# Antibody swaps against a phage head-tail joining protein

A loop aspartate, held by both antibody chains, marks this site on a phage head-tail joining protein from Sphingomonadaceae.

Target sequence: MRIESGKLDRRVELLAPMMKQNDIGEVLEQWCAVANFWAQRLELRTVDVARTSGTDDVARGRYLIRYRDDLSTNLRVAIDGTLYAITGIDEPDRRTMMIISVEGL

Starting antibody Fv: VH: EVQLVQSGAEVKKPGESLNISCKASGYTFTDYWIAWVRQLPGKGLEWMGIIFPDDSDARYSPSFQGQVTISADKSISTAYLQWRSLKASDSAVYYCARMSESSTSFDLWGRGTLVTVSS VL: QSVLTQPPSVSGAPGQRVTISCAGSSSNIGDDNTAYWYQQLPGTAPKLLIYGNDRRPSGVPDRFSGSKSGTSASLAITGLQAEDEADYYCQSLDDSPPFPWVFGTGTKVTVL

Here is the predicted structure of the unmutated complex.
Amino acid sequence: MRIESGKLDRRVELLAPMMKQNDIGEVLEQWCAVANFWAQRLELRTVDVARTSGTDDVARGRYLIRYRDDLSTNLRVAIDGTLYAITGIDEPDRRTMMIISVEGL
Amino acid sequence: EVQLVQSGAEVKKPGESLNISCKASGYTFTDYWIAWVRQLPGKGLEWMGIIFPDDSDARYSPSFQGQVTISADKSISTAYLQWRSLKASDSAVYYCARMSESSTSFDLWGRGTLVTVSS
Amino acid sequence: QSVLTQPPSVSGAPGQRVTISCAGSSSNIGDDNTAYWYQQLPGTAPKLLIYGNDRRPSGVPDRFSGSKSGTSASLAITGLQAEDEADYYCQSLDDSPPFPWVFGTGTKVTVL
């Protein structure tokens, strides 16, 4: 598997919690971007489709990215304006590329 | 050459305003986060805040929220750190730094801007 | 704000090995967050020394090595040289509010 730069067409924001002042001056904990990167959306695997075949209506996705050292399942991502939990992180080729699995929040 | 070029040293009095700059060259300015870092004399590094220049969304460390303004002008590939009213305790070296492409580390630093605030 | 704790100073003779600890917590290094290291030579800007816990940017000698275990990270310098006399800072993300980027307190390395 290799990354083709022209196929990385989805902007992903990596989110961490921080204290941020909102539009009316309140200081609140918000999930805010701390990094961003490009990703390629992948087709869902058969096992991923089987997991979602119940009554669960949660959006799911898989994304191919260049290796990063700052991902964890404790962080969140925003993709095309939608918030997701990171549910899986795979490295099909060590420290070259990653596949992240996400579920809608 | 990929670099961040900071504005020159400043000598100011308490109560004066200041705007220092960090000009990026050799890379696409709007693709990378820029942080500002303070170093008080003889002290360690302190995060002040960070901005993503493409949307000018700035985030501040609590110690600096309301004390400074971080901004960017993407037409000239320049980030700014701005005070409305300087204090003597603002005397320090101020660095800008660019976030790495592959991590939340900072792999490119300006040389720093020395700010001296004295009567 | 959260901080990563480092010894204020360490020292060694040329050729020796020194280590610098970076004590974090369960919300930063202990929450699987990556440790980064910077070298600041006297009178200069910081320079990225280690990323990915243990990776070196181009131009950083292999006598610098990083590691992470539990809630702490460590930087080792083997074959200590006079030019290694500098301040060293660790850095990580912290998953707890209020600000997610945190520096270590800094360690001055003295070459005897």

However believable, the structures and binding effects here are computed, not measured. Numbering is sequential along each chain, and antibody residues are marked VH or VL. The starting design is the current lead until a mutant outperforms it.

1. VL Thr34, in CDR-L1, hydrogen-bonds to the backbone of that aspartate, target Asp69. What does Thr34→Ser do? Predicted binding is weaker, and the start remains the current lead. No reliable pose emerges, but serine keeps the hydroxyl, so the missing methyl group may help position it.

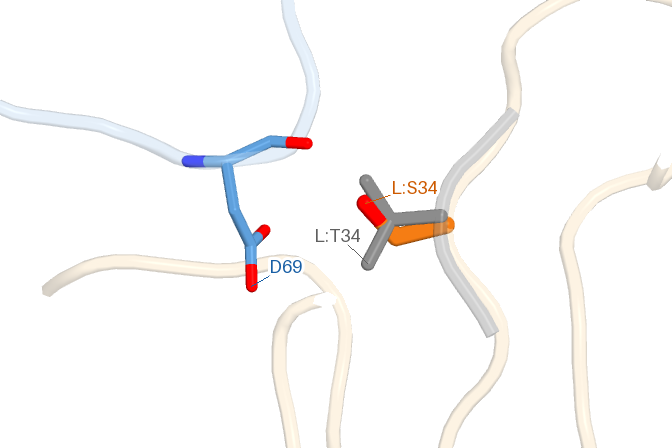
VL Thr34→Ser overlaid on the earlier pose by target Asp69, with the old side chain gray, the new orange and the target blue. Dashes in these pictures mark polar contacts in a single prediction; a bond that most other predictions lack is treated as absent in the text.

2. How does VL Thr34→Ile fare at the same backbone contact? It ranks far worse and is dropped. Its placement is uncertain, though isoleucine lacks the hydroxyl and adds hydrocarbon bulk, probably a poor match for this polar loop.

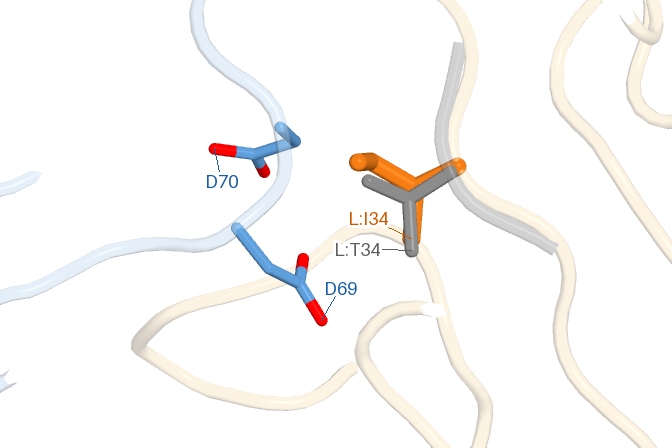
VL Thr34→Ile on the earlier pose, near target Asp69 and Asp70.

3. Valine nearly matches threonine's shape. Does VL Thr34→Val suit the spot beside target Asp69? The predicted loss is large, so threonine stays. The pose is unresolved, but the result suggests that shape cannot replace the hydrogen-bonding hydroxyl.

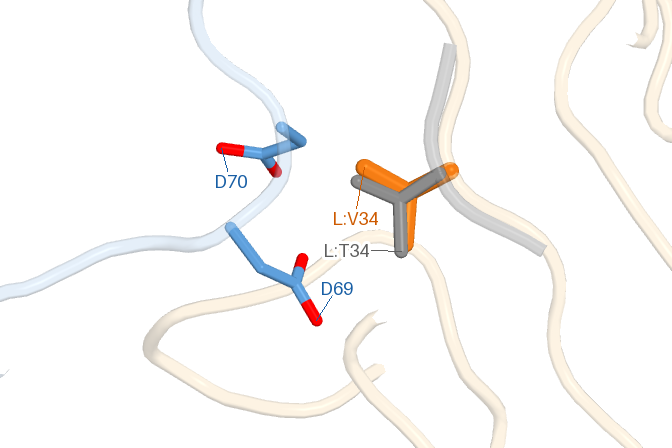
VL Thr34→Val on the earlier pose, beside target Asp69 and Asp70.

4. VL Arg55, in CDR-L2, rests against target Arg95, another positive residue. What follows from Arg55→Glu? The mutant outperforms the start in silico and becomes the current lead. Glutamate keeps the packing and forms a salt bridge with target Arg95, likely turning repulsion into attraction.

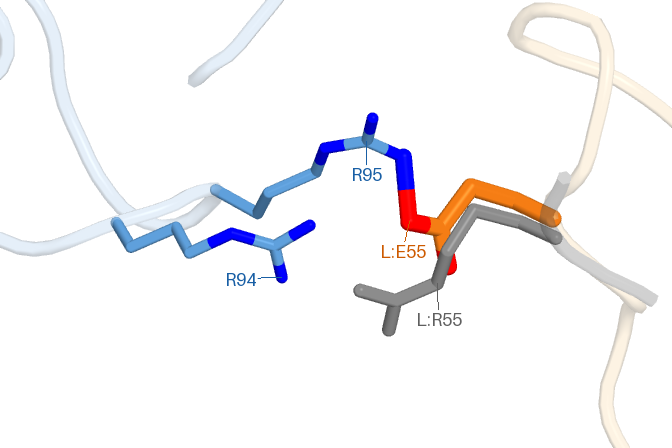
VL Arg55→Glu with target Arg94 and Arg95.

5. In CDR-L3, VL Asp94 has no lasting target contact, and VL Asp95 grazes target Pro17. What happens with Asp94→Arg plus Asp95→Glu? Predicted binding is much weaker, and neither swap is kept. There is no dependable pose to explain this, and the two effects cannot be separated.

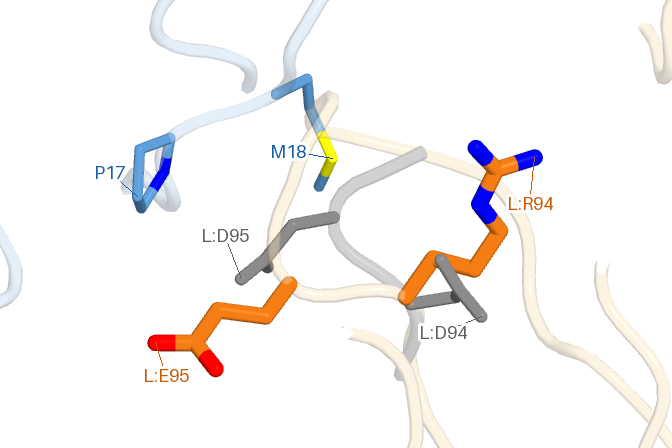
VL Asp94→Arg and Asp95→Glu on the earlier pose, with target Pro17 and Met18.

6. VL Thr34 lies against target Asp69 and bonds to its backbone, while VL Glu55 pairs with target Arg95. How do Thr34→Asn and Glu55→Tyr fare together? They rank far worse and are discarded. The new contacts are uncertain. Tyrosine cannot form the salt bridge, and asparagine places its polar group differently, so either could contribute.

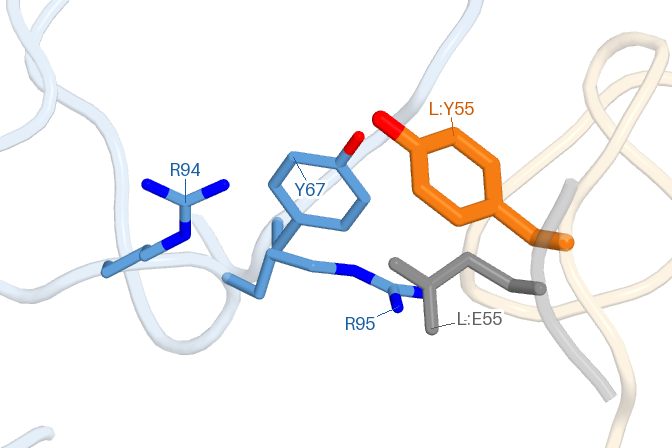
VL Glu55→Tyr with target Tyr67, Arg94 and Arg95.

7. What about VL Asp94→Glu alone, at a position with no persistent target partner? It underperforms badly in silico, so aspartate stays. No pose is trustworthy, and contacts do not explain the loss. Since the charge is unchanged, the shorter side chain may support the shape of CDR-L3.

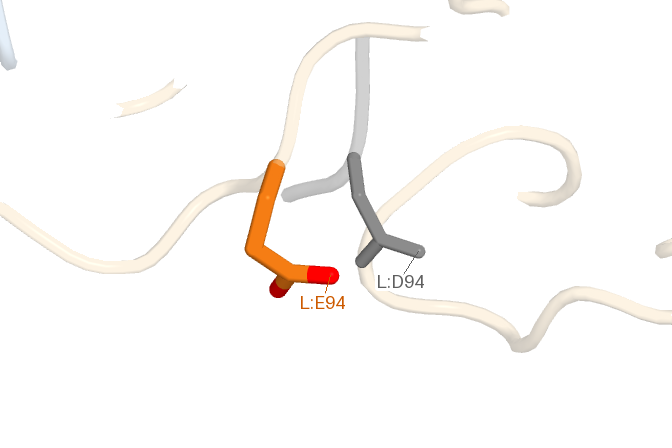
VL Asp94→Glu, with no target residue near enough to draw.

8. VH Arg59, in CDR-H2, hydrogen-bonds to the backbone of target Ala33. VH Ser103, in CDR-H3, brushes target Arg68, Asp69 and Asp70. What do Arg59→Phe and Ser103→Asn bring? A large predicted loss leaves the current lead unchanged. The mutant cannot be placed reliably. Phenylalanine's lack of a hydrogen-bond donor or asparagine's extra bulk could be responsible.

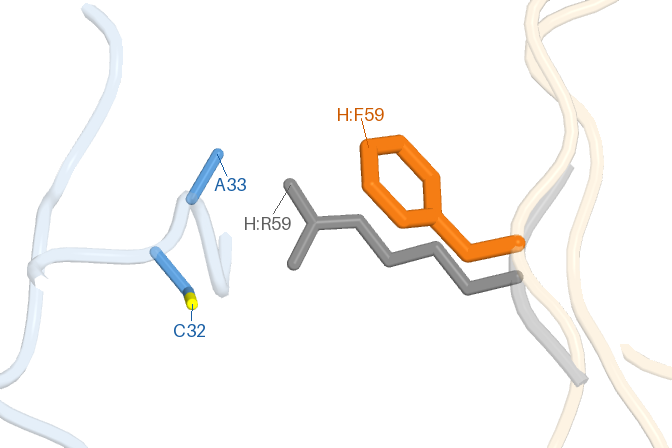
VH Arg59→Phe on the earlier pose, with target Cys32 and Ala33.

9. How does VH Arg59→His fare at that contact with target Ala33? It ranks far better and becomes the current lead. Histidine keeps the backbone bond, nestles against target Met18 and Cys32, and hydrogen-bonds to target Lys20. The VH Ala58 backbone also bonds to that lysine, and VL Trp101 gains contact with target Met18, although VH Trp33 loses its packing against target Asn36. A compact polar ring probably suits this patch because it can both pack and hydrogen-bond.

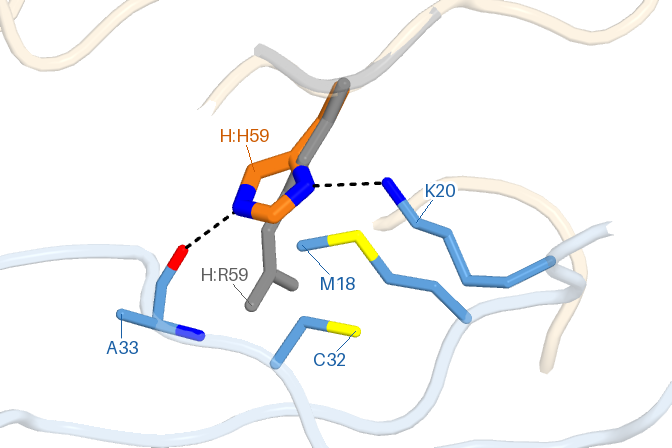
VH Arg59→His with target Met18, Lys20, Cys32 and Ala33, the old binder overlaid on the new pose.

10. VH Trp33, in CDR-H1, covers target Ala33, Val34 and Ala35 and hydrogen-bonds to target Asn36. The VH Ala58 backbone bonds to target Lys20. What comes of Trp33→Arg with Ala58→Thr? Predicted binding is stronger, and both swaps enter the current lead. Arginine keeps tryptophan's contacts except with target Ala33, and threonine keeps the backbone bond. These contacts do not explain the gain, and neither swap can be credited alone.

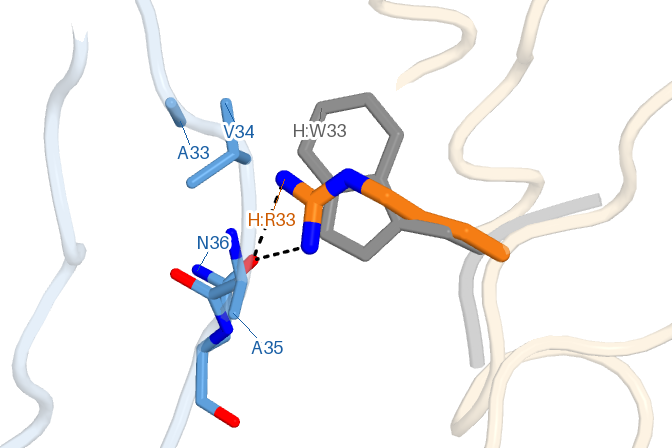
VH Trp33→Arg with target Ala33, Val34, Ala35 and Asn36.

11. VH Arg33 now lies along target Val34 and Ala35 and bonds to target Asn36. What is the effect of Arg33→Lys? The mutant ranks far worse, so arginine stays. The pose is uncertain, but charge alone seems insufficient. Arginine and tryptophan share a flat, hydrogen-bond-donating group that lysine lacks.

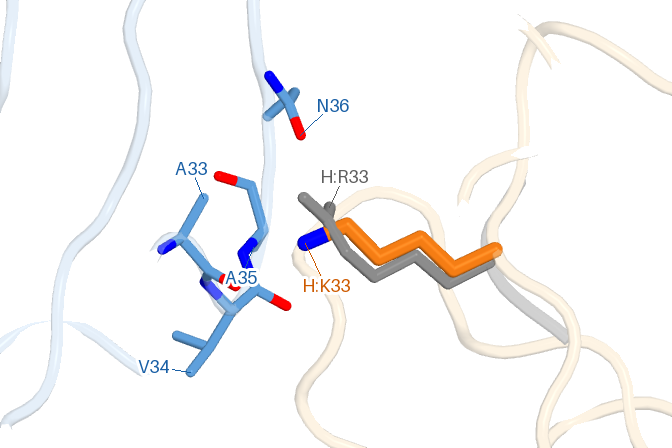
VH Arg33→Lys on the earlier pose, along target Ala33 through Asn36.

12. VH Ser103 only skims target Arg68, Asp69 and Asp70. How does Ser103→Thr compare? It underperforms by a wide margin in silico and is dropped. No convincing pose appears. The added methyl may crowd the interface or distort CDR-H3, which would also fit the earlier asparagine mutant.

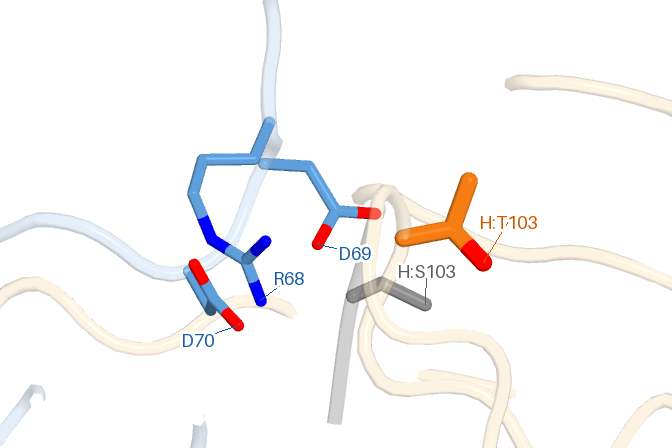
VH Ser103→Thr on the earlier pose, with target Arg68, Asp69 and Asp70.

13. VL Tyr36, in CDR-L1, presses against target Asp69 and hydrogen-bonds to it. What does Tyr36→Leu change? Predicted binding is much weaker, and tyrosine is retained. The new contacts are unresolved, but leucine offers neither ring nor hydroxyl, probably leaving the aspartate poorly partnered.

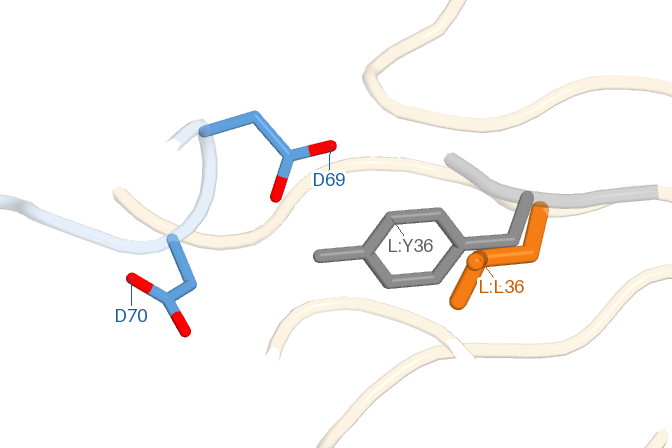
VL Tyr36→Leu on the earlier pose, with target Asp69 and Asp70.

14. VH Ser102 touches target Arg68 and bonds backbone to backbone with target Asp69, the partner of VL Tyr36. How do VH Ser102→Gln and VL Tyr36→Lys fare together? The predicted loss is large, and neither is kept. Glutamine retains the backbone bond but not the packing, while lysine forms salt bridges with target Asp69 and Asp70. Elsewhere, VH Arg33 trades its packing for a salt bridge with target Glu13, VH Asp57 nears that same negative charge, VH Met99 meets target Val34, and VH Thr58 releases target Lys20. The rearrangement may cost more than the salt bridges return.

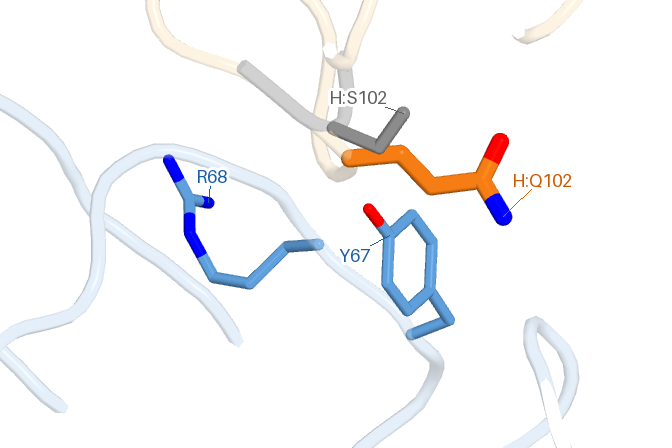
VH Ser102→Gln with target Tyr67 and Arg68.

15. VL Gly52, in CDR-L2, hydrogen-bonds through its backbone to target Asp69. Where does Gly52→Phe rank? It ranks far worse, and the current lead stands. No pose is dependable, but a large ring probably obstructs the close approach that glycine allows.

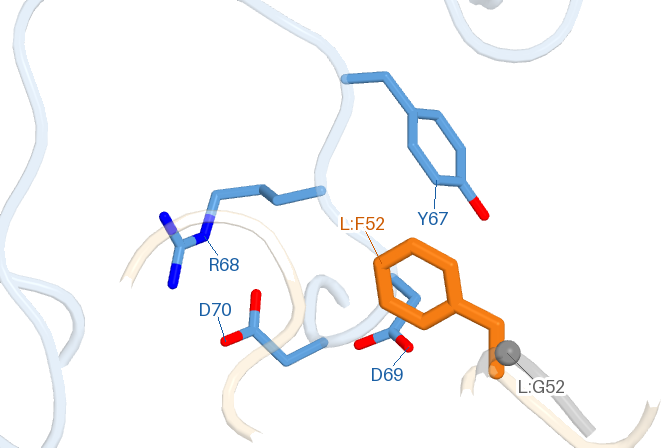
VL Gly52→Phe on the earlier pose, with target Tyr67 through Asp70.

The best design is mutant 10, carrying VL Arg55→Glu with VH Trp33→Arg, Ala58→Thr and Arg59→His. It far outperforms the start in silico.

Final sequence: VH: EVQLVQSGAEVKKPGESLNISCKASGYTFTDYRIAWVRQLPGKGLEWMGIIFPDDSDTHYSPSFQGQVTISADKSISTAYLQWRSLKASDSAVYYCARMSESSTSFDLWGRGTLVTVSS VL: QSVLTQPPSVSGAPGQRVTISCAGSSSNIGDDNTAYWYQQLPGTAPKLLIYGNDERPSGVPDRFSGSKSGTSASLAITGLQAEDEADYYCQSLDDSPPFPWVFGTGTKVTVL

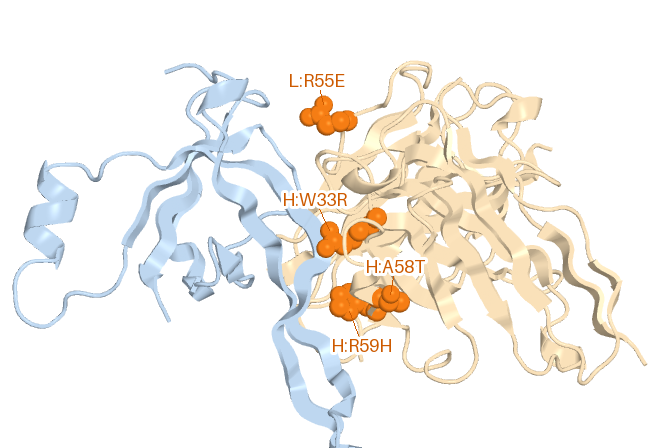
The final complex, with the target pale blue, the binder pale orange and the swapped side chains as orange spheres.

Around target Asp69, the predictions favor closely fitted hydrogen bonds from the hydroxyls of VL Thr34 and Tyr36 and the backbones of small VL Gly52 and VH Ser102. Opposite target Arg95, they favor an acidic side chain at VL position 55.

Along the target's strands, they favor the compact polar ring of VH His59 near target Met18, Lys20 and Cys32, and a flat donor at VH position 33 facing target Asn36, best as arginine together with VH Thr58. VL Pro97, Pro98, Pro100 and Trp101 supply nonpolar packing around target Met18 and Met19, though none is varied here.

The predictions argue against hydrophobic replacements or extra bulk beside the aspartate loop, and against a positive charge facing target Arg95. They also disfavor even conservative swaps at VH Arg33, VH Ser103 and VL Asp94.